# Editing an Antibody Fv Against a Clostridium CarD C-Terminal Domain-Containing Protein

Target, CarD C-terminal domain-containing protein from Clostridium: MRKIISKGYMTSLINDMTNMETLWIDDEKTRNKQFKTMLKSGKCEDLIKLIFNKRYSKSISKKLNKADKEIIKEAERLLNEEFAVILNISPNEVNSYISSQIS

Starting antibody, heavy and light variable domains, each numbered sequentially from its own first residue: VH: QVQLQQSGPELVRPGVSVKISCKGSGYTFTKYAIHWVKQSHAKSLEWIGVFFTNIDDTNYNQKFKGRATMTVDKSSSTAYMELARLTSEDSAIYYCARGLTILLLELTMAYWGQGTSVTVSS VL: DIVLTQSPASLAVSLGQRATISCRASESVDEDFFSWLNWFQQKPGQPPKLLISAGSKRASGVPARFIGSGSGTDFSLNIHPVEEDDTAMYFCQQIDNQPLTFGGGTKLEIK

Predicted starting complex, target first:
Amino acid sequence: MRKIISKGYMTSLINDMTNMETLWIDDEKTRNKQFKTMLKSGKCEDLIKLIFNKRYSKSISKKLNKADKEIIKEAERLLNEEFAVILNISPNEVNSYISSQIS
Amino acid sequence: QVQLQQSGPELVRPGVSVKISCKGSGYTFTKYAIHWVKQSHAKSLEWIGVFFTNIDDTNYNQKFKGRATMTVDKSSSTAYMELARLTSEDSAIYYCARGLTILLLELTMAYWGQGTSVTVSS
Amino acid sequence: DIVLTQSPASLAVSLGQRATISCRASESVDEDFFSWLNWFQQKPGQPPKLLISAGSKRASGVPARFIGSGSGTDFSLNIHPVEEDDTAMYFCQQIDNQPLTFGGGTKLEIK
Repeated sequence: MRKIISKGYMTSLINDMTNMETLWIDDEKTRNKQFKTMLKSGKCEDLIKLIFNKRYSKSISKKLNKADKEIIKEAERLLNEEFAVILNISPNEVNSYISSQIS
Repeated sequence: QVQLQQSGPELVRPGVSVKISCKGSGYTFTKYAIHWVKQSHAKSLEWIGVFFTNIDDTNYNQKFKGRATMTVDKSSSTAYMELARLTSEDSAIYYCARGLTILLLELTMAYWGQGTSVTVSS
Repeated sequence: DIVLTQSPASLAVSLGQRATISCRASESVDEDFFSWLNWFQQKPGQPPKLLISAGSKRASGVPARFIGSGSGTDFSLNIHPVEEDDTAMYFCQQIDNQPLTFGGGTKLEIK
């Protein structure tokens, strides 16, 4: 397990979150492999990008398969748990916190 | 500087089609989504649809599906919206707009063309 | 379709005071970290101008006196202090579900 990131680095991630770029991979097998690699890295940047691929698939009206959805759900859990520790709050409060910091 | 330049005003009879152009400049045209929006006399805004230029795919508001056709010409960095079988209720200002970012905020219409007035006279 | 109801339909506010514009969504527009709710300003003869994205994020070049807030179904745009240049129509927009929809607009006049 990597070290928990600093509060300062978390804050920079939140502030730059909307500028993160990743490519949509249309091929299901290639996408699933990439998603597994990103989840295994455990890096907050990769976890955020996984969550954004869920949003992008909705925007372009493409369905994620069950394997992709499970990876993204785990990415959401891991990100919320780490941010909750940094912030000393409940994991279910993390999304509201992030939302309040975007401005 | 991002700019969207639309074609000029249209005065047409009922039952014909109109095709509006939207030329993008100051950015990589093929990376960003292009939206089309109708604004009627009541100032109400209606989303017509989006063209995702990076994947060559579209989503239409069901209200306009079958009458509106969105296309792009990548070589000229120009988007088009054609609206068929016009009635007086189609008299409005039509805007093109570009998404703010490539991935997350592609549905946030950050840069707008100047608008194209379409008048359908009976 | 998600219906956005703006209130009031119009308001007049004294220079330097606070203007508050409300937008209520027929269902939650929150997903993940964001409220998928935008605010636009539109002056006569001009296209809409993006003020606020993602519920509360000011667009580039938008003064700090424009504050978007709220979550779920209830959102507001606060303008404080109002300036003469703020006379315009204001629209909320949701981008959570397609079709993308706009509020009916709020006309702000500076007394």

The structures are computer models, and the effects on binding are likewise computed from the modelled interfaces, not measured by experiment.

## 1. Light Phe33 to Asp with light Lys57 to Trp

Light Phe33, in CDR-L1, sits among target Met17, Ile51, Phe52, Leu79, Asn95 and Ile98. Light Lys57, in CDR-L2, lies against target Ile102 and Ser103. This variant edits both.

It seems that the pair, when placed in the starting design, is strongly unfavorable to predicted binding, so the start remains the incumbent. The model cannot place the complex reliably, so there are no new contacts to read. A likely factor is the negative charge of Asp33 in mostly nonpolar surroundings, though the pair hides each edit's share.

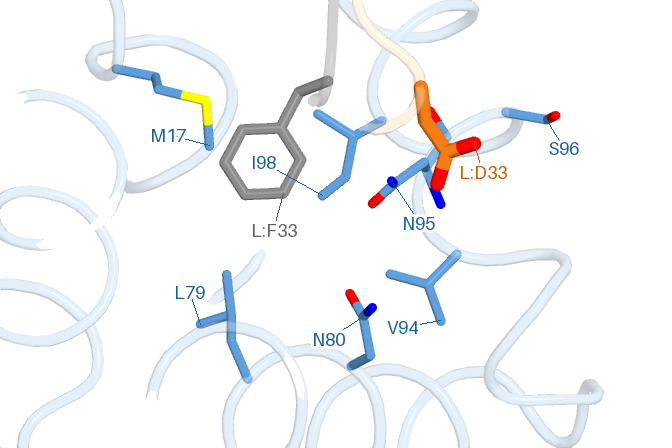
Light Phe33 to Asp laid onto the earlier design's pose, near target Met17, Leu79, Asn95 and Ile98; the old side chain is gray, the new one orange and the target's residues blue. Here and below, any dashes link polar atoms that lie close in one sampled model; the text counts only contacts that most of the models share.

## 2. Heavy Phe52 to Tyr with heavy Asn59 to Asp

Both residues belong to CDR-H2. Heavy Phe52 packs against target Ser59 and Ile60, while the side chain of heavy Asn59 hydrogen-bonds to the backbone of target Ser59 and to Ser61.

The variant Phe52 to Tyr with Asn59 to Asp is annotated as strongly affinity-lowering, by prediction, and the incumbent stays. Again the modelled complex has no dependable placement. The edits add a hydroxyl at one position and a negative charge at the other; which matters more cannot be told.

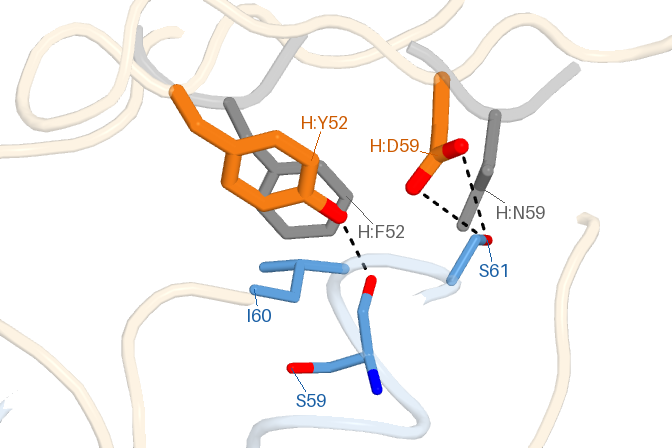
Heavy Asn59 to Asp and heavy Phe52 to Tyr, with target Ser59, Ile60 and Ser61.

## 3. Heavy Asn54 to Arg

Heavy Asn54, in CDR-H2, hydrogen-bonds to target Tyr56. The edit swaps this small polar side chain for a long, positively charged one.

What Asn54 to Arg produces, where the target is concerned, is nearly unaltered predicted binding, and the incumbent is kept. Arg54 makes only slight contact with target Leu23, and heavy Glu106 loses its hydrogen bond to target Ser59. These losses would suggest a penalty, so the contacts do not explain the near tie.

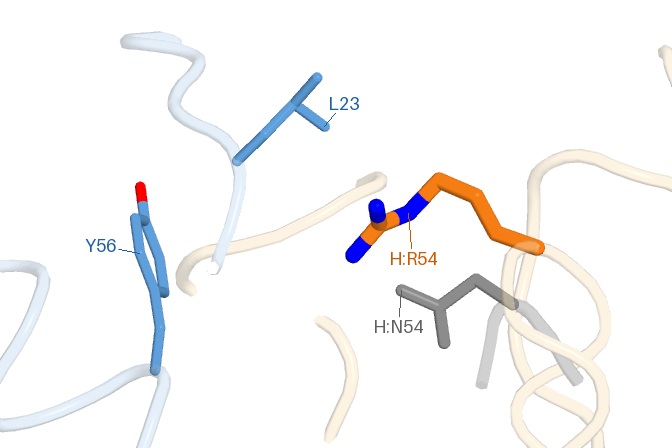
Heavy Asn54 to Arg, with target Leu23 and Tyr56.

## 4. Heavy Leu103 to Glu

Heavy Leu103, in CDR-H3, packs against target Thr22 and Tyr56. The edit replaces a nonpolar side chain with an acidic one.

It seems that Leu103 to Glu, when placed in the incumbent, is favorable to predicted binding, and it is carried forward. Glu103 still lies against Thr22 and Tyr56, adds Glu21, and hydrogen-bonds to both the backbone and the side chain of Thr22. Heavy Glu106 loses its bond to target Ser59. The likely benefit is that a polar side chain can bond with Thr22 where leucine cannot.

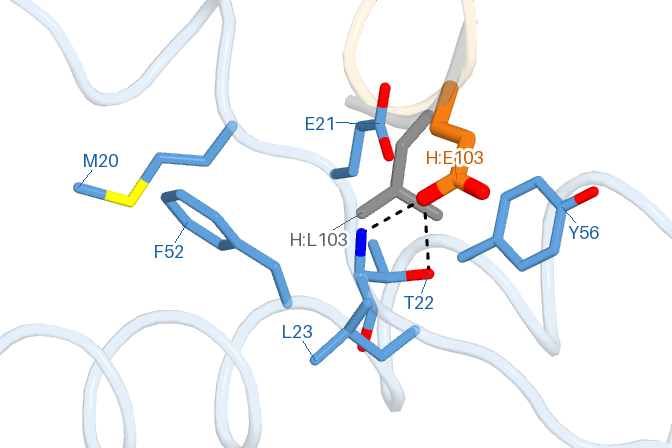
Heavy Leu103 to Glu, with target Glu21, Thr22, Leu23 and Tyr56.

## 5. Heavy Asp57 to Tyr

Heavy Asp57, in CDR-H2, has only a marginal contact with target Lys62. The edit trades its negative charge for a large aromatic ring.

The variant Asp57 to Tyr is annotated as affinity-lowering, by prediction, and the incumbent stays. Tyr57 packs against target Ile60, but heavy Asn54 loses its hydrogen bond to target Tyr56. That loss is not a full explanation, since Asn54 to Arg gives up the same bond at little predicted cost. Losing a negative charge near Lys62 may contribute.

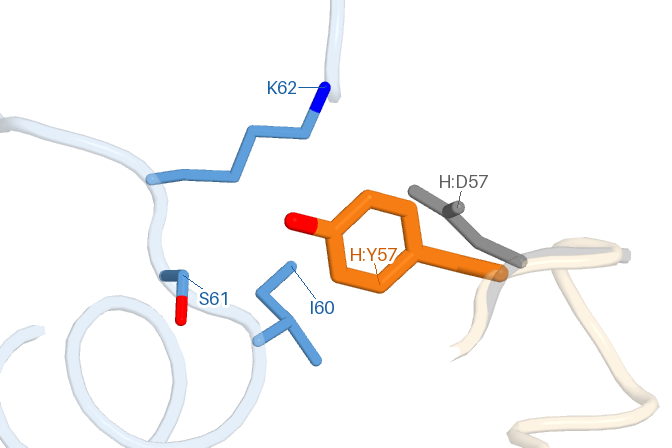
Heavy Asp57 to Tyr, with target Ile60, Ser61 and Lys62.

## 6. Heavy Leu107 to Glu

Heavy Leu107, in CDR-H3, packs against target Ser59. The edit puts a charged side chain in its place.

What Leu107 to Glu produces, where the target is concerned, is much weaker predicted binding; the incumbent is unchanged. Glu107 has no lasting contact with the target. Heavy Glu103 also loses its contacts with Thr22 and ends up near the like-charged Glu21, while light Ser56 gains contact with Ser103. The acidic side chain appears poorly suited to leucine's place, and the disturbance extends to Glu103.

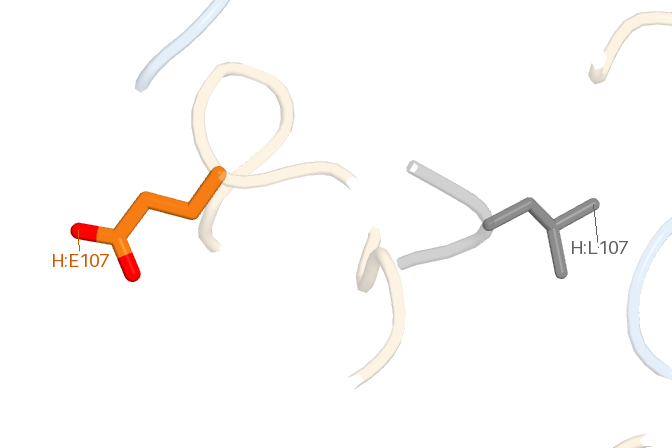
Heavy Leu107 to Glu, with the old binder laid onto the new pose; no target residue is close enough to be drawn.

## 7. Heavy Leu104 to Lys with light Ser56 to His

Heavy Leu104, in CDR-H3, packs against target Thr18, Phe52 and Arg55. Light Ser56, in CDR-L2, makes light contact with target Ile102 and Ser103. Both are edited here.

It seems that the pair, when placed in the incumbent, is strongly unfavorable to predicted binding, so neither edit is kept. Lys104 hydrogen-bonds to the backbone of Met17 and touches Thr18, Met20 and Phe52, but no longer Arg55; His56 packs against Ser103. Heavy Glu103 loses its bond to the Thr22 side chain. Lysine's positive charge near Arg55 may be part of the problem, though His56 cannot be excluded.

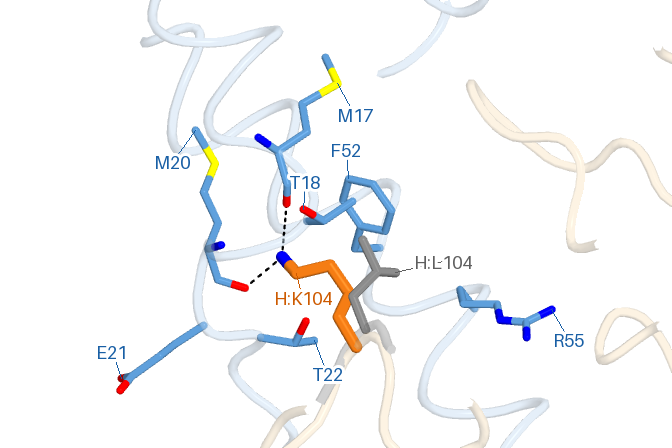
Heavy Leu104 to Lys, with target Met17, Thr18, Met20, Phe52 and Arg55.

## 8. Heavy Ile55 to Val with light Lys57 to Thr

Heavy Ile55, in CDR-H2, packs against target Ile60. Light Lys57, in CDR-L2, hydrogen-bonds to target Thr18. Each is replaced by a smaller residue.

The variant Ile55 to Val with Lys57 to Thr is annotated as affinity-lowering, by prediction, and the incumbent holds. Val55 loses Ile60 and only grazes Tyr56. Thr57 bonds instead to the backbone of Ile102, and heavy Asp57 gains a salt bridge with Lys62, while heavy Leu104 loses Arg55. Valine's smaller side chain may give up useful nonpolar contact, but the edits are not separated.

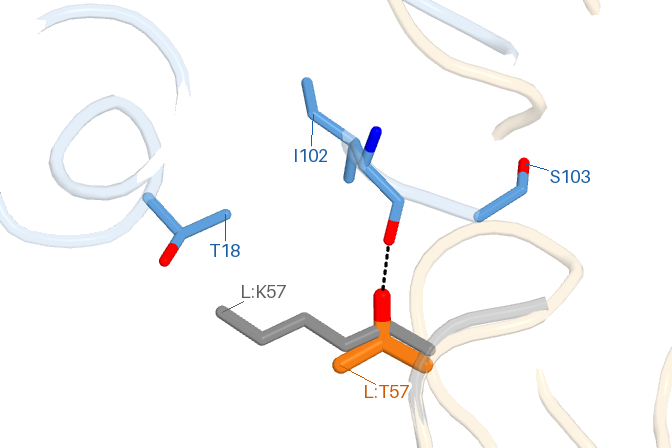
Light Lys57 to Thr, with target Thr18, Ile102 and Ser103.

## 9. Heavy Glu103 to Asn with light Phe34 to Trp

Heavy Glu103, gained earlier, packs against target Glu21, Thr22 and Tyr56 and hydrogen-bonds to Thr22. Light Phe34, in CDR-L1, packs against target Thr18, Phe52 and Ile102. Both change.

What this pair produces, where the target is concerned, is weaker predicted binding, and the incumbent stays. Asn103 keeps the bond to the Thr22 backbone but loses the one to its side chain, along with Glu21. Trp34 retains only Ile102. Heavy Asp57 gains a salt bridge with Lys62. Asparagine is shorter than glutamate, which may explain the thinner contact at 103; the tryptophan's share is unknown.

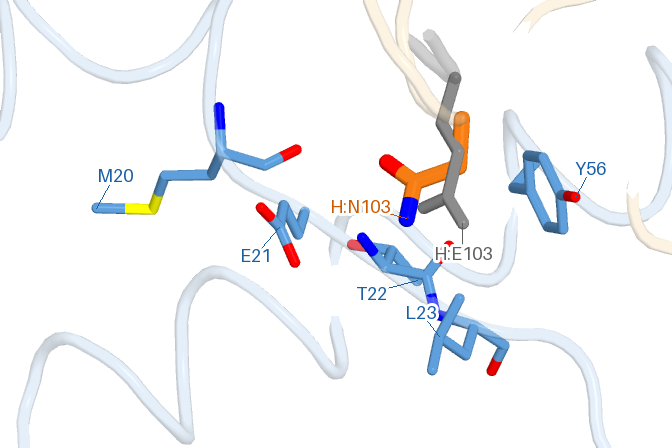
Heavy Glu103 to Asn, with target Glu21, Thr22, Leu23 and Tyr56.

## 10. Heavy Leu104 to Tyr with light Phe34 to Ile

Heavy Leu104 again starts against target Thr18, Phe52 and Arg55, and light Phe34 against Thr18, Phe52 and Ile102. The first becomes aromatic; the second loses its ring.

It seems that the pair, when placed in the incumbent, is strongly unfavorable to predicted binding, and it is dropped. Tyr104 keeps Thr18 and Phe52 but not Arg55, and Ile34 has only faint contact with Thr18 and Ile102. Light Phe33 loses Phe52 while gaining Leu79. Losing the ring at 34 may weaken contact around Phe52, but the two edits remain entangled.

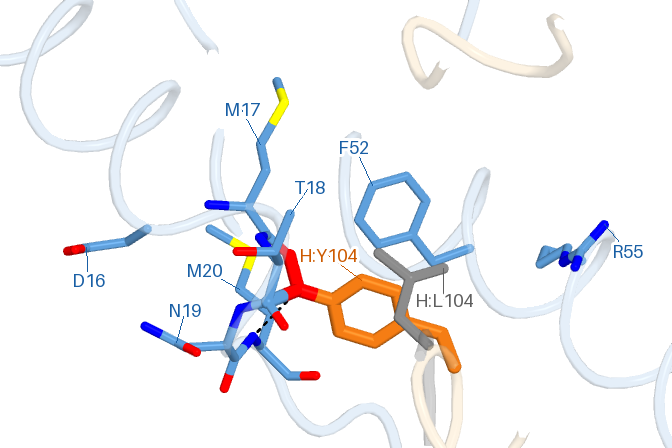
Heavy Leu104 to Tyr, with target Met17, Thr18, Phe52 and Arg55.

## 11. Light Asp96 to Asn

Light Asp96, in CDR-L3, hydrogen-bonds through its own backbone to target Arg55 and Lys58, and its side chain forms salt bridges with both. The edit removes the charge and changes little in size.

The variant Asp96 to Asn is annotated as close to affinity-preserving, by prediction, and the incumbent is retained. The backbone bonds persist, and the Asn96 side chain hydrogen-bonds to Arg55. Those surviving bonds may offset the lost salt bridges.

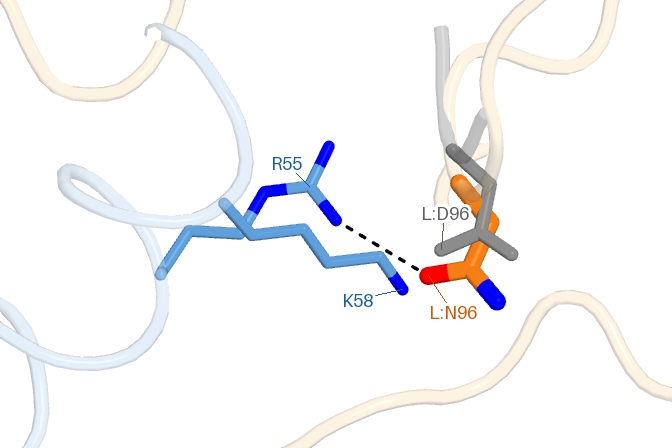
Light Asp96 to Asn, with target Arg55 and Lys58.

## 12. Heavy Leu105 to Phe with light Asp96 to Asn

Heavy Leu105, in CDR-H3, packs against target Thr18. Light Asp96 makes the backbone bonds and salt bridges just described. This variant edits both.

What the pair produces, where the target is concerned, is tighter predicted binding, and both edits are carried forward. Phe105 still packs against Thr18, and Asn96 again bonds to Arg55 and Lys58. Light Asp32 gains Ile51 and light Phe33 gains Leu79, while heavy Leu104 loses Thr18. Since Asp96 to Asn alone is nearly neutral, the gain probably depends on Phe105, alone or in combination; its own contact hardly shows why.

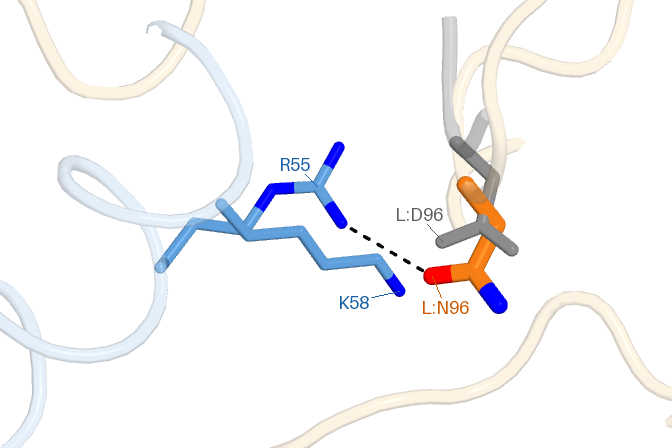
Light Asp96 to Asn, with target Arg55 and Lys58.

## 13. Heavy Glu106 to Pro with light Gln98 to Tyr

Heavy Glu106, in CDR-H3, packs against target Tyr56. Light Gln98, in CDR-L3, uses its side chain to hydrogen-bond to the backbone of target Ser59. Both are edited.

It seems that the pair, when placed in the incumbent, is favorable to predicted binding, and both edits are carried forward. Pro106 has only slight contact with Ser59. Tyr98 keeps the backbone bond and also packs against Ser59. Heavy Glu103 gains a bond to the Trp24 backbone and light Ser56 one to the Ile102 backbone, while heavy Asn59 loses its Ser59 bond and heavy Leu104 loses Arg55. Tyrosine's larger, still polar side chain may help, but proline's share is unresolved.

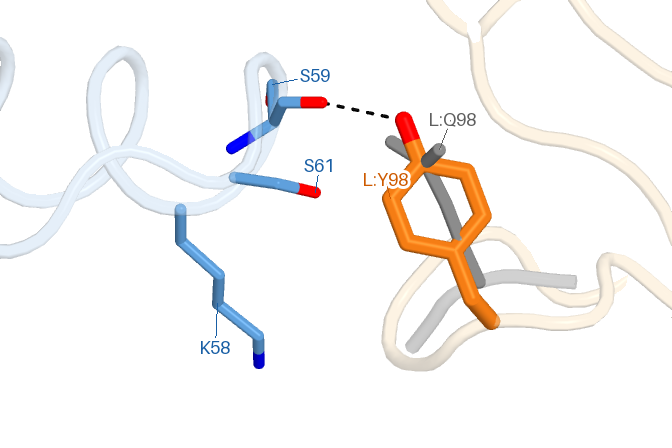
Light Gln98 to Tyr, with target Lys58, Ser59 and Ser61.

## 14. Heavy Asn59 to Gly

Heavy Asn59, in CDR-H2, now hydrogen-bonds only to target Ser61. Glycine removes the side chain altogether.

The variant Asn59 to Gly is annotated as roughly affinity-preserving, by prediction, and the incumbent stays. Gly59 has no lasting contact with the target, which suggests that the bond to Ser61 contributes little.

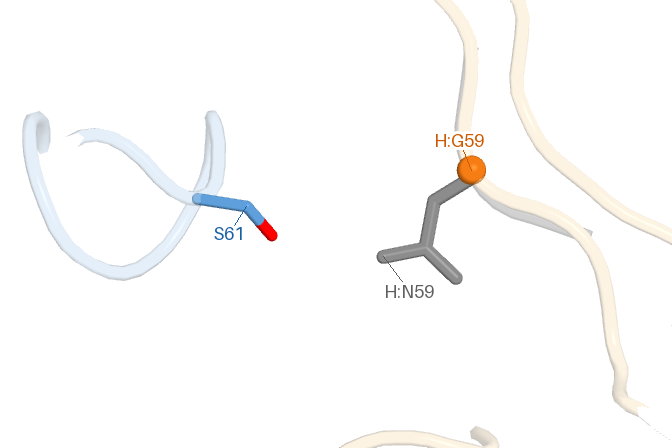
Heavy Asn59 to Gly, with target Ser61.

## 15. Heavy Ile55 to Thr with light Phe33 to Asn

Heavy Ile55 packs against target Ile60, and light Phe33 remains among Met17, Ile51, Phe52, Leu79, Asn95 and Ile98. Both give way to polar residues.

What the pair produces, where the target is concerned, is much weaker predicted binding, and the incumbent is unchanged. The model offers no trustworthy placement. Replacing nonpolar side chains with polar ones beside largely nonpolar target residues is a plausible cause, without showing which edit weighs more.

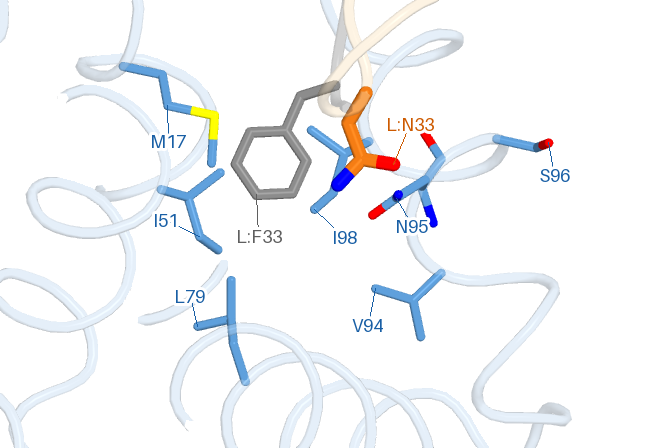
Light Phe33 to Asn laid onto the earlier design's pose, near target Met17, Ile51, Leu79, Asn95 and Ile98.

## 16. Heavy Glu103 to Tyr with light Phe33 to Ser

Heavy Glu103 now hydrogen-bonds to the backbones of target Thr22, Leu23 and Trp24 and to the Thr22 side chain, and packs against Thr22 and Tyr56. Light Phe33 keeps its nonpolar surroundings. Both are edited.

It seems that the pair, when placed in the incumbent, is strongly unfavorable to predicted binding, and the incumbent stands. Tyr103 packs against Glu21, Thr22 and Tyr56 but makes none of glutamate's hydrogen bonds. Ser33 keeps only Asn95 from the old surroundings and adds a bond from its own backbone to Ser99. Both losses may matter, and their shares cannot be separated.

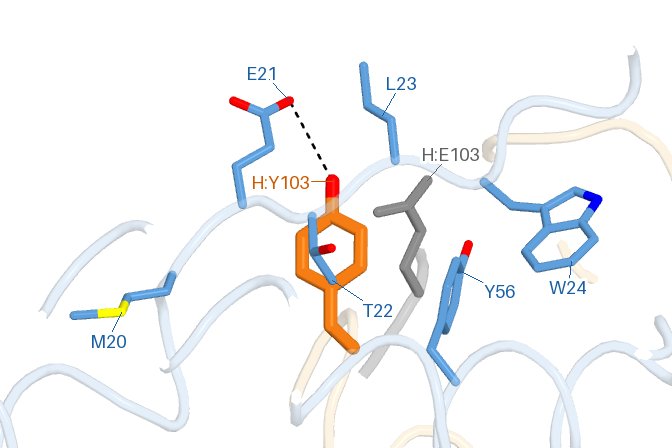
Heavy Glu103 to Tyr, with target Glu21, Thr22, Leu23, Trp24 and Tyr56.

## The final design

The overall best is the incumbent formed by Glu106 to Pro with Gln98 to Tyr. It carries heavy Glu103, Phe105 and Pro106 and light Asn96 and Tyr98, and its predicted binding is far better than the start's.

Final antibody, heavy and light variable domains: VH: QVQLQQSGPELVRPGVSVKISCKGSGYTFTKYAIHWVKQSHAKSLEWIGVFFTNIDDTNYNQKFKGRATMTVDKSSSTAYMELARLTSEDSAIYYCARGLTIELFPLTMAYWGQGTSVTVSS VL: DIVLTQSPASLAVSLGQRATISCRASESVDEDFFSWLNWFQQKPGQPPKLLISAGSKRASGVPARFIGSGSGTDFSLNIHPVEEDDTAMYFCQQINNYPLTFGGGTKLEIK

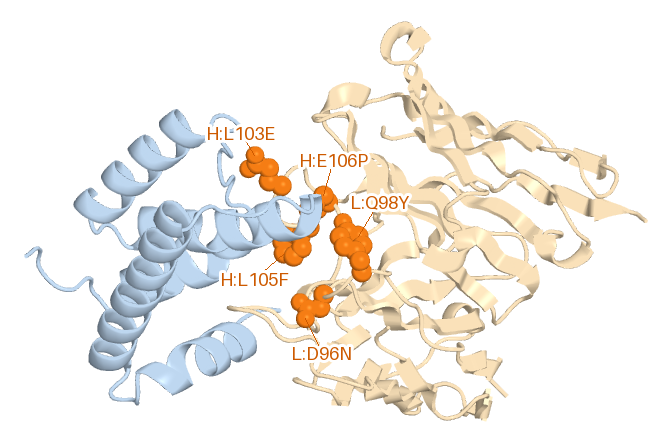
The whole final complex, with the target pale blue, the binder pale orange and the side chains that differ from the start shown as orange spheres.

## What this target wants from a binder

The predictions favor a nonpolar core ringed by polar contacts. At light 33, they favor phenylalanine beside Met17, Ile51, Phe52, Leu79 and Ile98: Asp, Asn and Ser all accompany large predicted losses, though always with a second edit. Heavy Leu107 has clearer support, because glutamate alone is strongly unfavorable there. Heavy Leu104 and Ile55 and light Phe34 also look worth keeping, with the same doubt about paired edits.

Heavy 103 favors a side chain that can hydrogen-bond around Thr22. Glutamate improves on leucine by itself; Asn and Tyr fare worse, but only in pairs. Phenylalanine at heavy 105 is favored alongside light Asn96, and light Tyr98 alongside heavy Pro106.

Near Lys54, Arg55 and Lys58, light Glu31 and Asp32 supply fitting negative charge, although neither is tested by an edit. Light 96 tolerates the loss of its charge. Heavy Asn54 and Asn59 also have some freedom, as Arg and Gly respectively are nearly neutral, but Asp at 59 appears in a strongly unfavorable pair. The predictions advise against tyrosine at heavy 57, and against placing charged or polar groups in the nonpolar core on the strength of a possible new hydrogen bond.